The target is a DUF503 domain-containing protein from Latescibacteria bacterium: MIVASLRVEILLPGCASLKQKRFVLASLKARLRNRFNVSVCENDFQDKWQRSELAVAAAATDMRGARTVSDQVLEFLEREPRIVLCGHERNFY

The starting design is an 89-residue minibinder: DKEEERLLKSKVQEVLEEFDRLAEEGADPEDLIEMLRTLLRLARRAAEKGRPELARETLRELKKRIEQVESEEVEDIRAEAEQVQAAAA

The binder's first two helices cover target strands bearing Leu11 and Val84 to His88, nearby loops, and a charged helix bearing Glu75, Glu78 and Arg79. Nothing here has been made or measured; structures and outcomes alike are predictions.

## Step 1

Q: Binder Glu4 forms a salt bridge with target Arg79, and binder Arg45 with target Glu75 and Glu78. What does E4D/R45Y do?

A: The modelled interaction gets much weaker. The binder sits differently, with both new residues against target Pro13. The lost bridges may have helped orient it.

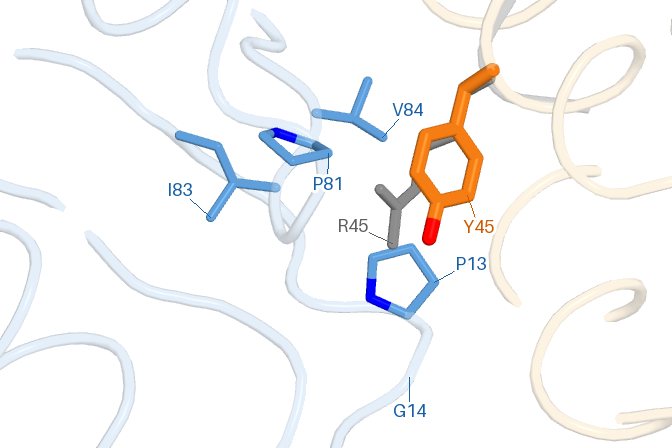
R45Y near target Pro13 and Val84, with the old binder overlaid on the new pose (old side chain gray, new orange, target blue). Each close-up shows one of several predicted models, with close polar atoms joined by dashes; the discussion ignores those that don't recur across predictions.

## Step 2

Q: Binder Leu7 rests on target Arg79 and Pro81, while binder Glu34 and Arg45 pair with target Arg51 and Glu75/Glu78, respectively. How does L7M/E34Q/R45H fare?

A: It is predicted to be strongly deleterious. No reliable placement emerges, perhaps because two salt-bridging charges disappear together.

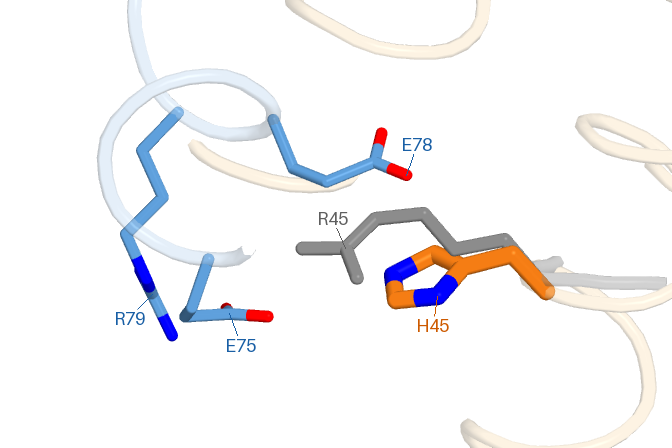
R45H, overlaid on the earlier pose, near target Glu75, Glu78 and Arg79.

## Step 3

Q: Binder Val15, Glu18 and Thr38 touch target Val84, Leu11 and Cys86, respectively. What follows from V15K/E18V/T38V?

A: Predicted binding is far weaker, and the binder's position is uncertain. Lysine's charge beside nonpolar target Val84 is one possible cause.

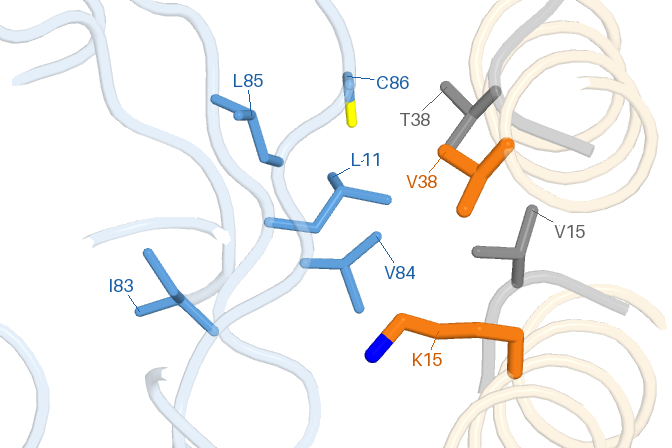
T38V and V15K near target Leu11, Val84 and Cys86.

## Step 4

Q: Binder Glu4 pairs with target Arg79; binder Arg41 bonds to target Glu78 and the Leu85 backbone. What about E4N/R41E?

A: The pair is predicted to be highly deleterious. No dependable complex results, though the new glutamate could plausibly repel target Glu78.

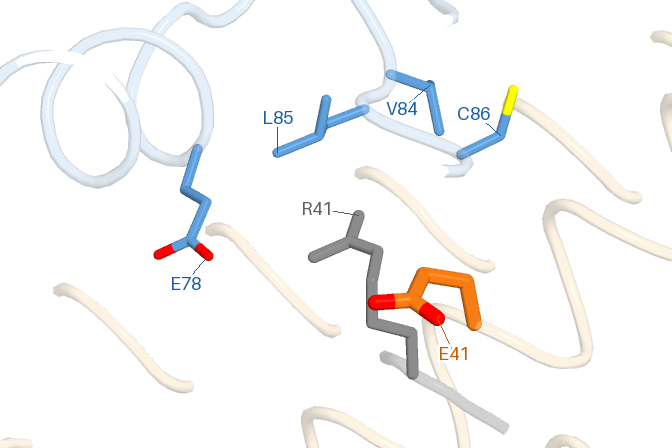
R41E near target Glu78 and Leu85.

## Step 5

Q: Binder Glu14 touches target Pro13, binder Glu34 pairs with target Arg51 near Glu9, and binder Arg41 holds target Glu78 and Leu85. What does E14K/E34F/R41Y bring?

A: The modelled interaction gets stronger, making this the current lead. Binder Tyr41 lies along target Leu85 to His88, hydrogen-bonding to the histidine. Binder Phe34 covers target Glu9, Arg51 and Cys86, and binder Lys14 keeps the proline contact. Broader packing and less repulsion from target Glu9 probably help, though no replacement is isolated.

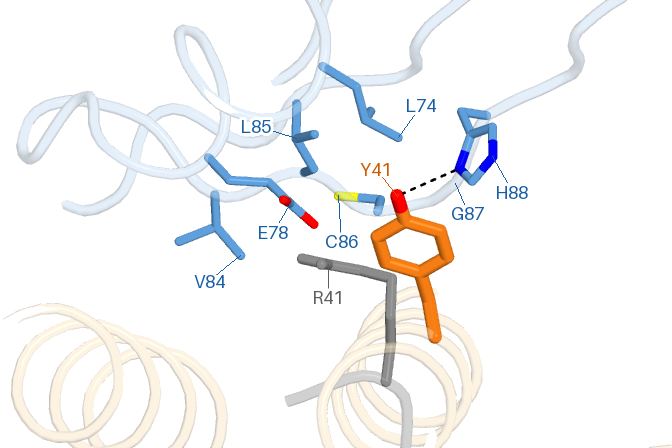
R41Y near target Glu78 and Leu85 to His88.

## Step 6

Q: Binder Leu42 now touches target Val84, and binder Arg45 pairs with target Glu78. How does L42Q/R45Y compare?

A: It is predicted to be neutral and is not kept. Binder Gln42 hydrogen-bonds to the target's Leu85 backbone, and binder Tyr45 to target Glu75, possibly offsetting lost salt bridges to target Glu78.

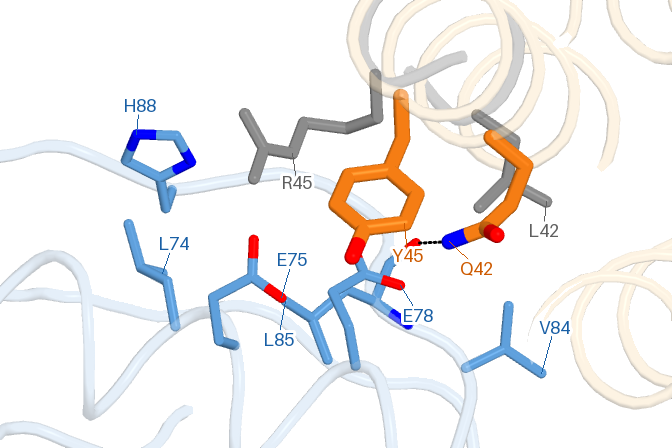
L42Q and R45Y near target Glu75, Glu78 and Leu85.

## Step 7

Q: Binder Leu42 meets target Val84, while binder Ala86, in helix 4, has no lasting target contact. What does L42Q/A86R do?

A: It is predicted to be beneficial and becomes the current lead. Binder Gln42 keeps the packing and adds a hydrogen bond to the target's Leu85 backbone. Binder Arg86 finds no stable partner, so that bond is the likelier, though unproven, explanation.

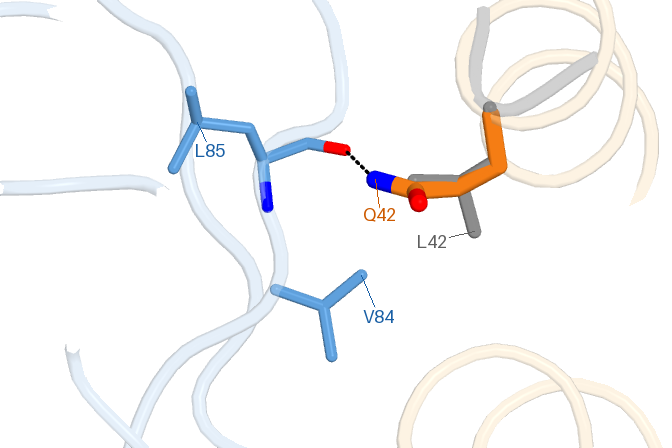
L42Q near target Val84 and Leu85.

## Step 8

Q: Binder Lys11 bonds to the target backbone at Glu78, Glu80 and Ile83. Binder Glu18 grazes target Gln50, and binder Lys49 pairs with target Glu75 and Glu78. What comes of K11R/E18H/K49H?

A: The modelled interaction gets far weaker. Binder Arg11 keeps only the backbone bond to target Glu80, and binder His49 forms no bridges. These losses may outweigh binder His18's new bond to target Gln50.

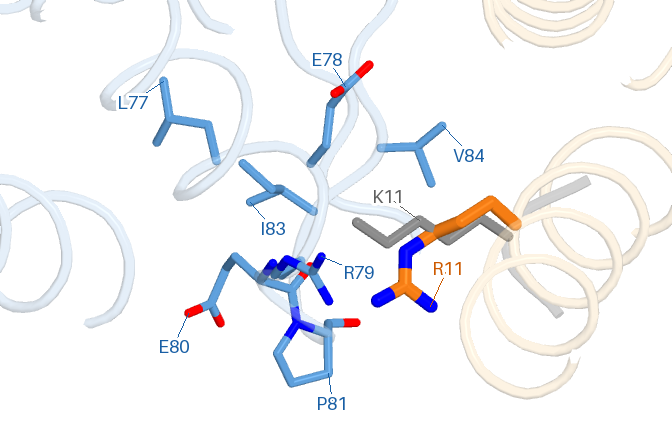
K11R near target Glu78, Glu80 and Ile83.

## Step 9

Q: Binder Phe34 covers target Glu9, Arg51 and Cys86; binder Gln42 and Arg45 hold target Leu85 and Glu78, respectively. How does F34Q/Q42M/R45K fare?

A: Predicted binding drops sharply. Binder Lys45 preserves the bridge, and binder Gln34 bonds to target Glu9 but leaves Cys86. Reduced packing and methionine's inability to keep the backbone bond probably contribute.

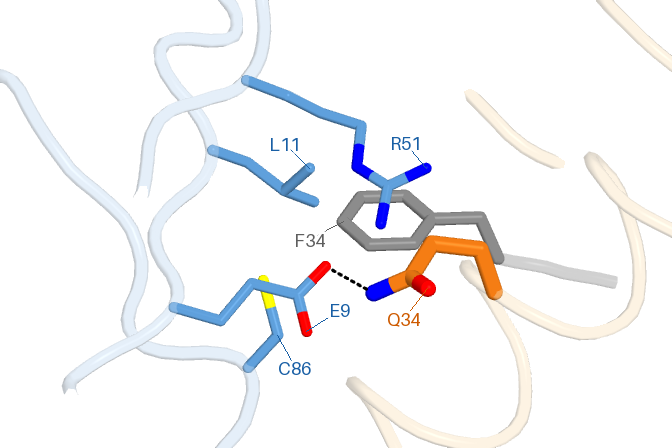
F34Q near target Glu9, Arg51 and Cys86.

## Step 10

Q: Binder Glu18 skims target Gln50, binder Asp31 pairs with target Lys48, and binder Tyr41 bonds to target His88. What about E18Q/D31K/Y41H?

A: The modelled interaction gets weaker. Binder His41 retains the packing without the hydrogen bond, and binder Lys31 loses the bridge. A bond from binder Gln18 to target Gln50 apparently cannot compensate.

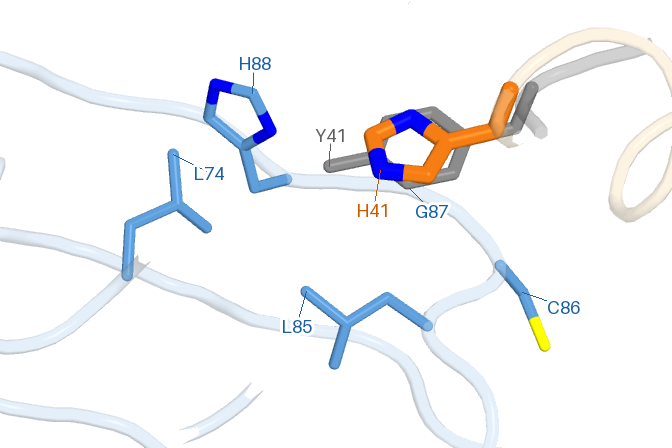
Y41H near target Leu85 to His88.

## Step 11

Q: Binder Glu4 both leans on and pairs with target Arg79; binder Glu48 lacks a consistent target partner. What does E4D/E48R do?

A: It is predicted to be deleterious. The shorter aspartate keeps the bridge but not the packing, and binder Arg48 stays unengaged. The contacts give no clear explanation.

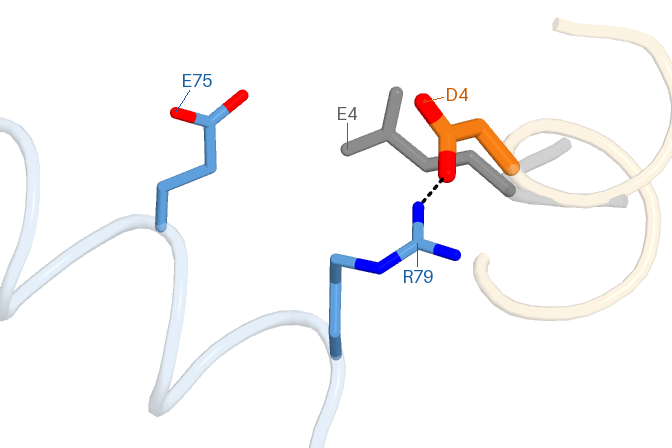
E4D near target Glu75 and Arg79.

## Step 12

Q: With binder Glu4 on target Arg79 and binder Lys14 on target Pro13, how does E4D/K14F compare?

A: Predicted binding is essentially unchanged, so the current lead stays. The bridge and proline contact survive, suggesting that both positions tolerate some variation.

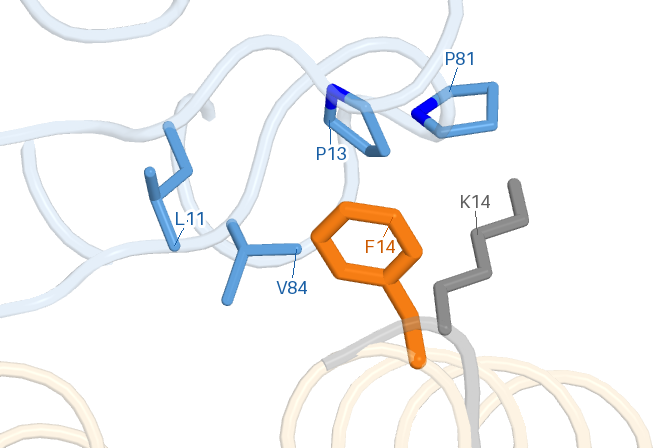
K14F near target Leu11 and Pro13.

## Step 13

Q: Binder Lys11 grips the target backbone, binder Arg37 brushes target Cys86, and binder Lys49 pairs with target Glu75 and Glu78. What follows from K11R/R37W/K49P?

A: The modelled interaction gets much weaker. Binder Arg11 keeps only the backbone bond to target Glu78, and tryptophan adds little. Arginine's broad tip may fit less well than lysine's compact one, while proline removes the bridges and could distort helix 2.

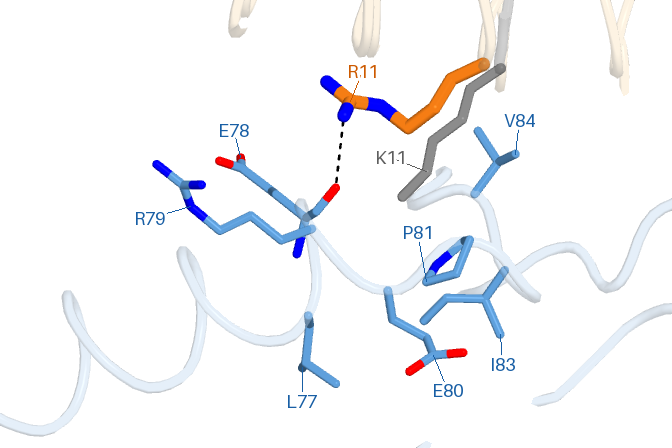
K11R near target Glu78, Glu80 and Val84.

## Step 14

Q: Binder Met35 touches target Leu11, and binder Tyr41 spans target Leu85 to His88. What does M35Y/Y41S bring?

A: The replacements are predicted to be deleterious. Binder Tyr35 adds a bond to target Gln50, but binder Ser41 reaches only target Cys86, bonding to its backbone. Serine is probably too small to cover this strand.

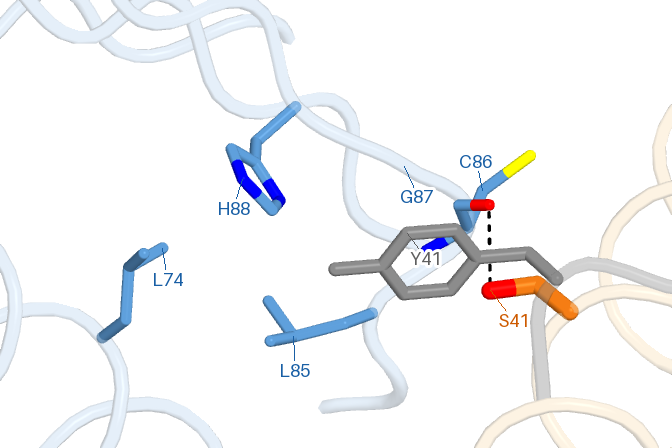
Y41S near target Cys86 and His88.

## Step 15

Q: Binder Thr38 sits on target Cys86, and binder Gln42 bonds to the target's Leu85 backbone. How does T38M/Q42L fare?

A: Modelled binding weakens greatly. Binder Met38 touches more of the target, but the backbone bond and several helix 1 contacts vanish. Since an earlier lead accommodates binder Leu42, crowding by methionine may add to the cost.

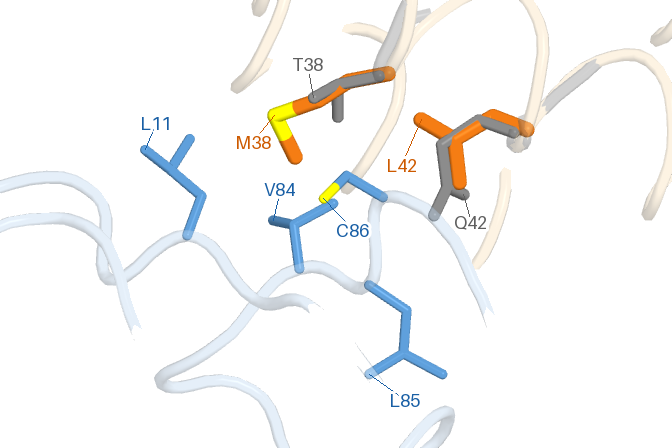
T38M and Q42L near target Leu11 and Val84 to Cys86.

## Step 16

Q: Binder Glu3 has no regular target contact, binder Phe34 covers target Glu9, Arg51 and Cys86, and binder Lys49 bridges to target Glu75 and Glu78. What about E3R/F34L/K49Q?

A: It is predicted to be neutral and is set aside. Binder Arg3 stays free, binder Leu34 meets target Leu11 and Arg51, and binder Gln49 hydrogen-bonds to target Glu78. These contacts seem adequate substitutes.

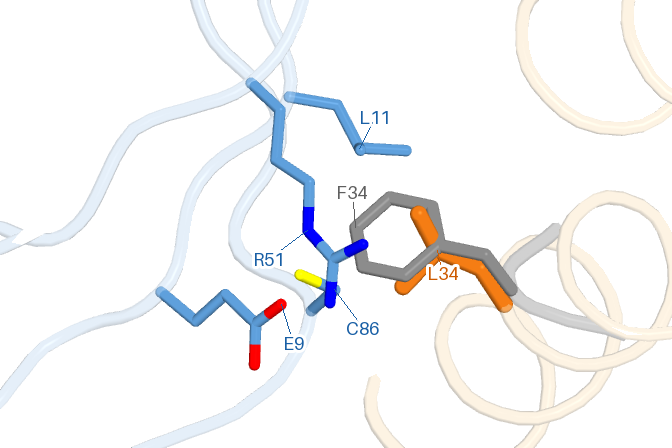
F34L near target Leu11 and Arg51.

## Step 17

Q: Binder Glu18 grazes target Gln50, binder Ile33 has no persistent target contact, and binder Lys49 pairs with target Glu75 and Glu78. What does E18Y/I33V/K49Q do?

A: The modelled interaction holds level, and the current lead remains. Binder Tyr18 meets target Leu11 and bonds to target Gln50, while binder Gln49 bonds to target Glu78. These gains may balance the lost bridges, or simply matter little.

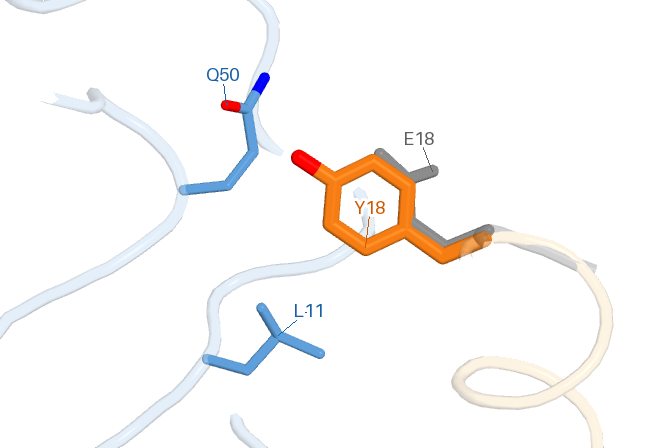
E18Y near target Leu11 and Gln50.

## What the predictions favor

The best design comes from step 7 and carries E14K/E34F/R41Y/L42Q/A86R: DKEEERLLKSKVQKVLEEFDRLAEEGADPEDLIFMLRTLLYQARRAAEKGRPELARETLRELKKRIEQVESEEVEDIRAEAEQVQRAAA

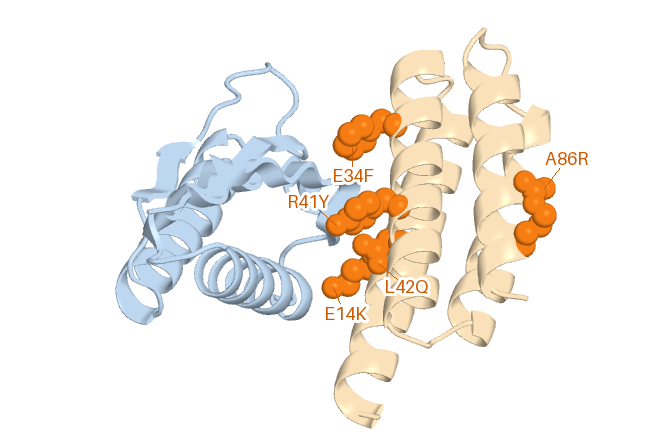
The final complex, with the target pale blue, the binder pale orange and side chains changed from the start as orange spheres.

The predictions favor a binder that combines strand packing with hydrogen bonds to the target backbone. On the binder, that means lysine at 11 for the backbone around target Glu80, glutamine at 42 for target Leu85, tyrosine at 41 to reach target His88, and a hydrophobic residue, phenylalanine or leucine, at 34. Around these, acidic binder residues 4 and 31 complement target Arg79 and Lys48, while binder Arg45 and a lysine or glutamine at 49 suit target Glu78.

They disfavor designs with arginine at binder position 11, lysine at 15, methionine at 38, proline at 49, or glutamate, histidine or serine at 41. Because every step combines replacements, each of these preferences remains an inference.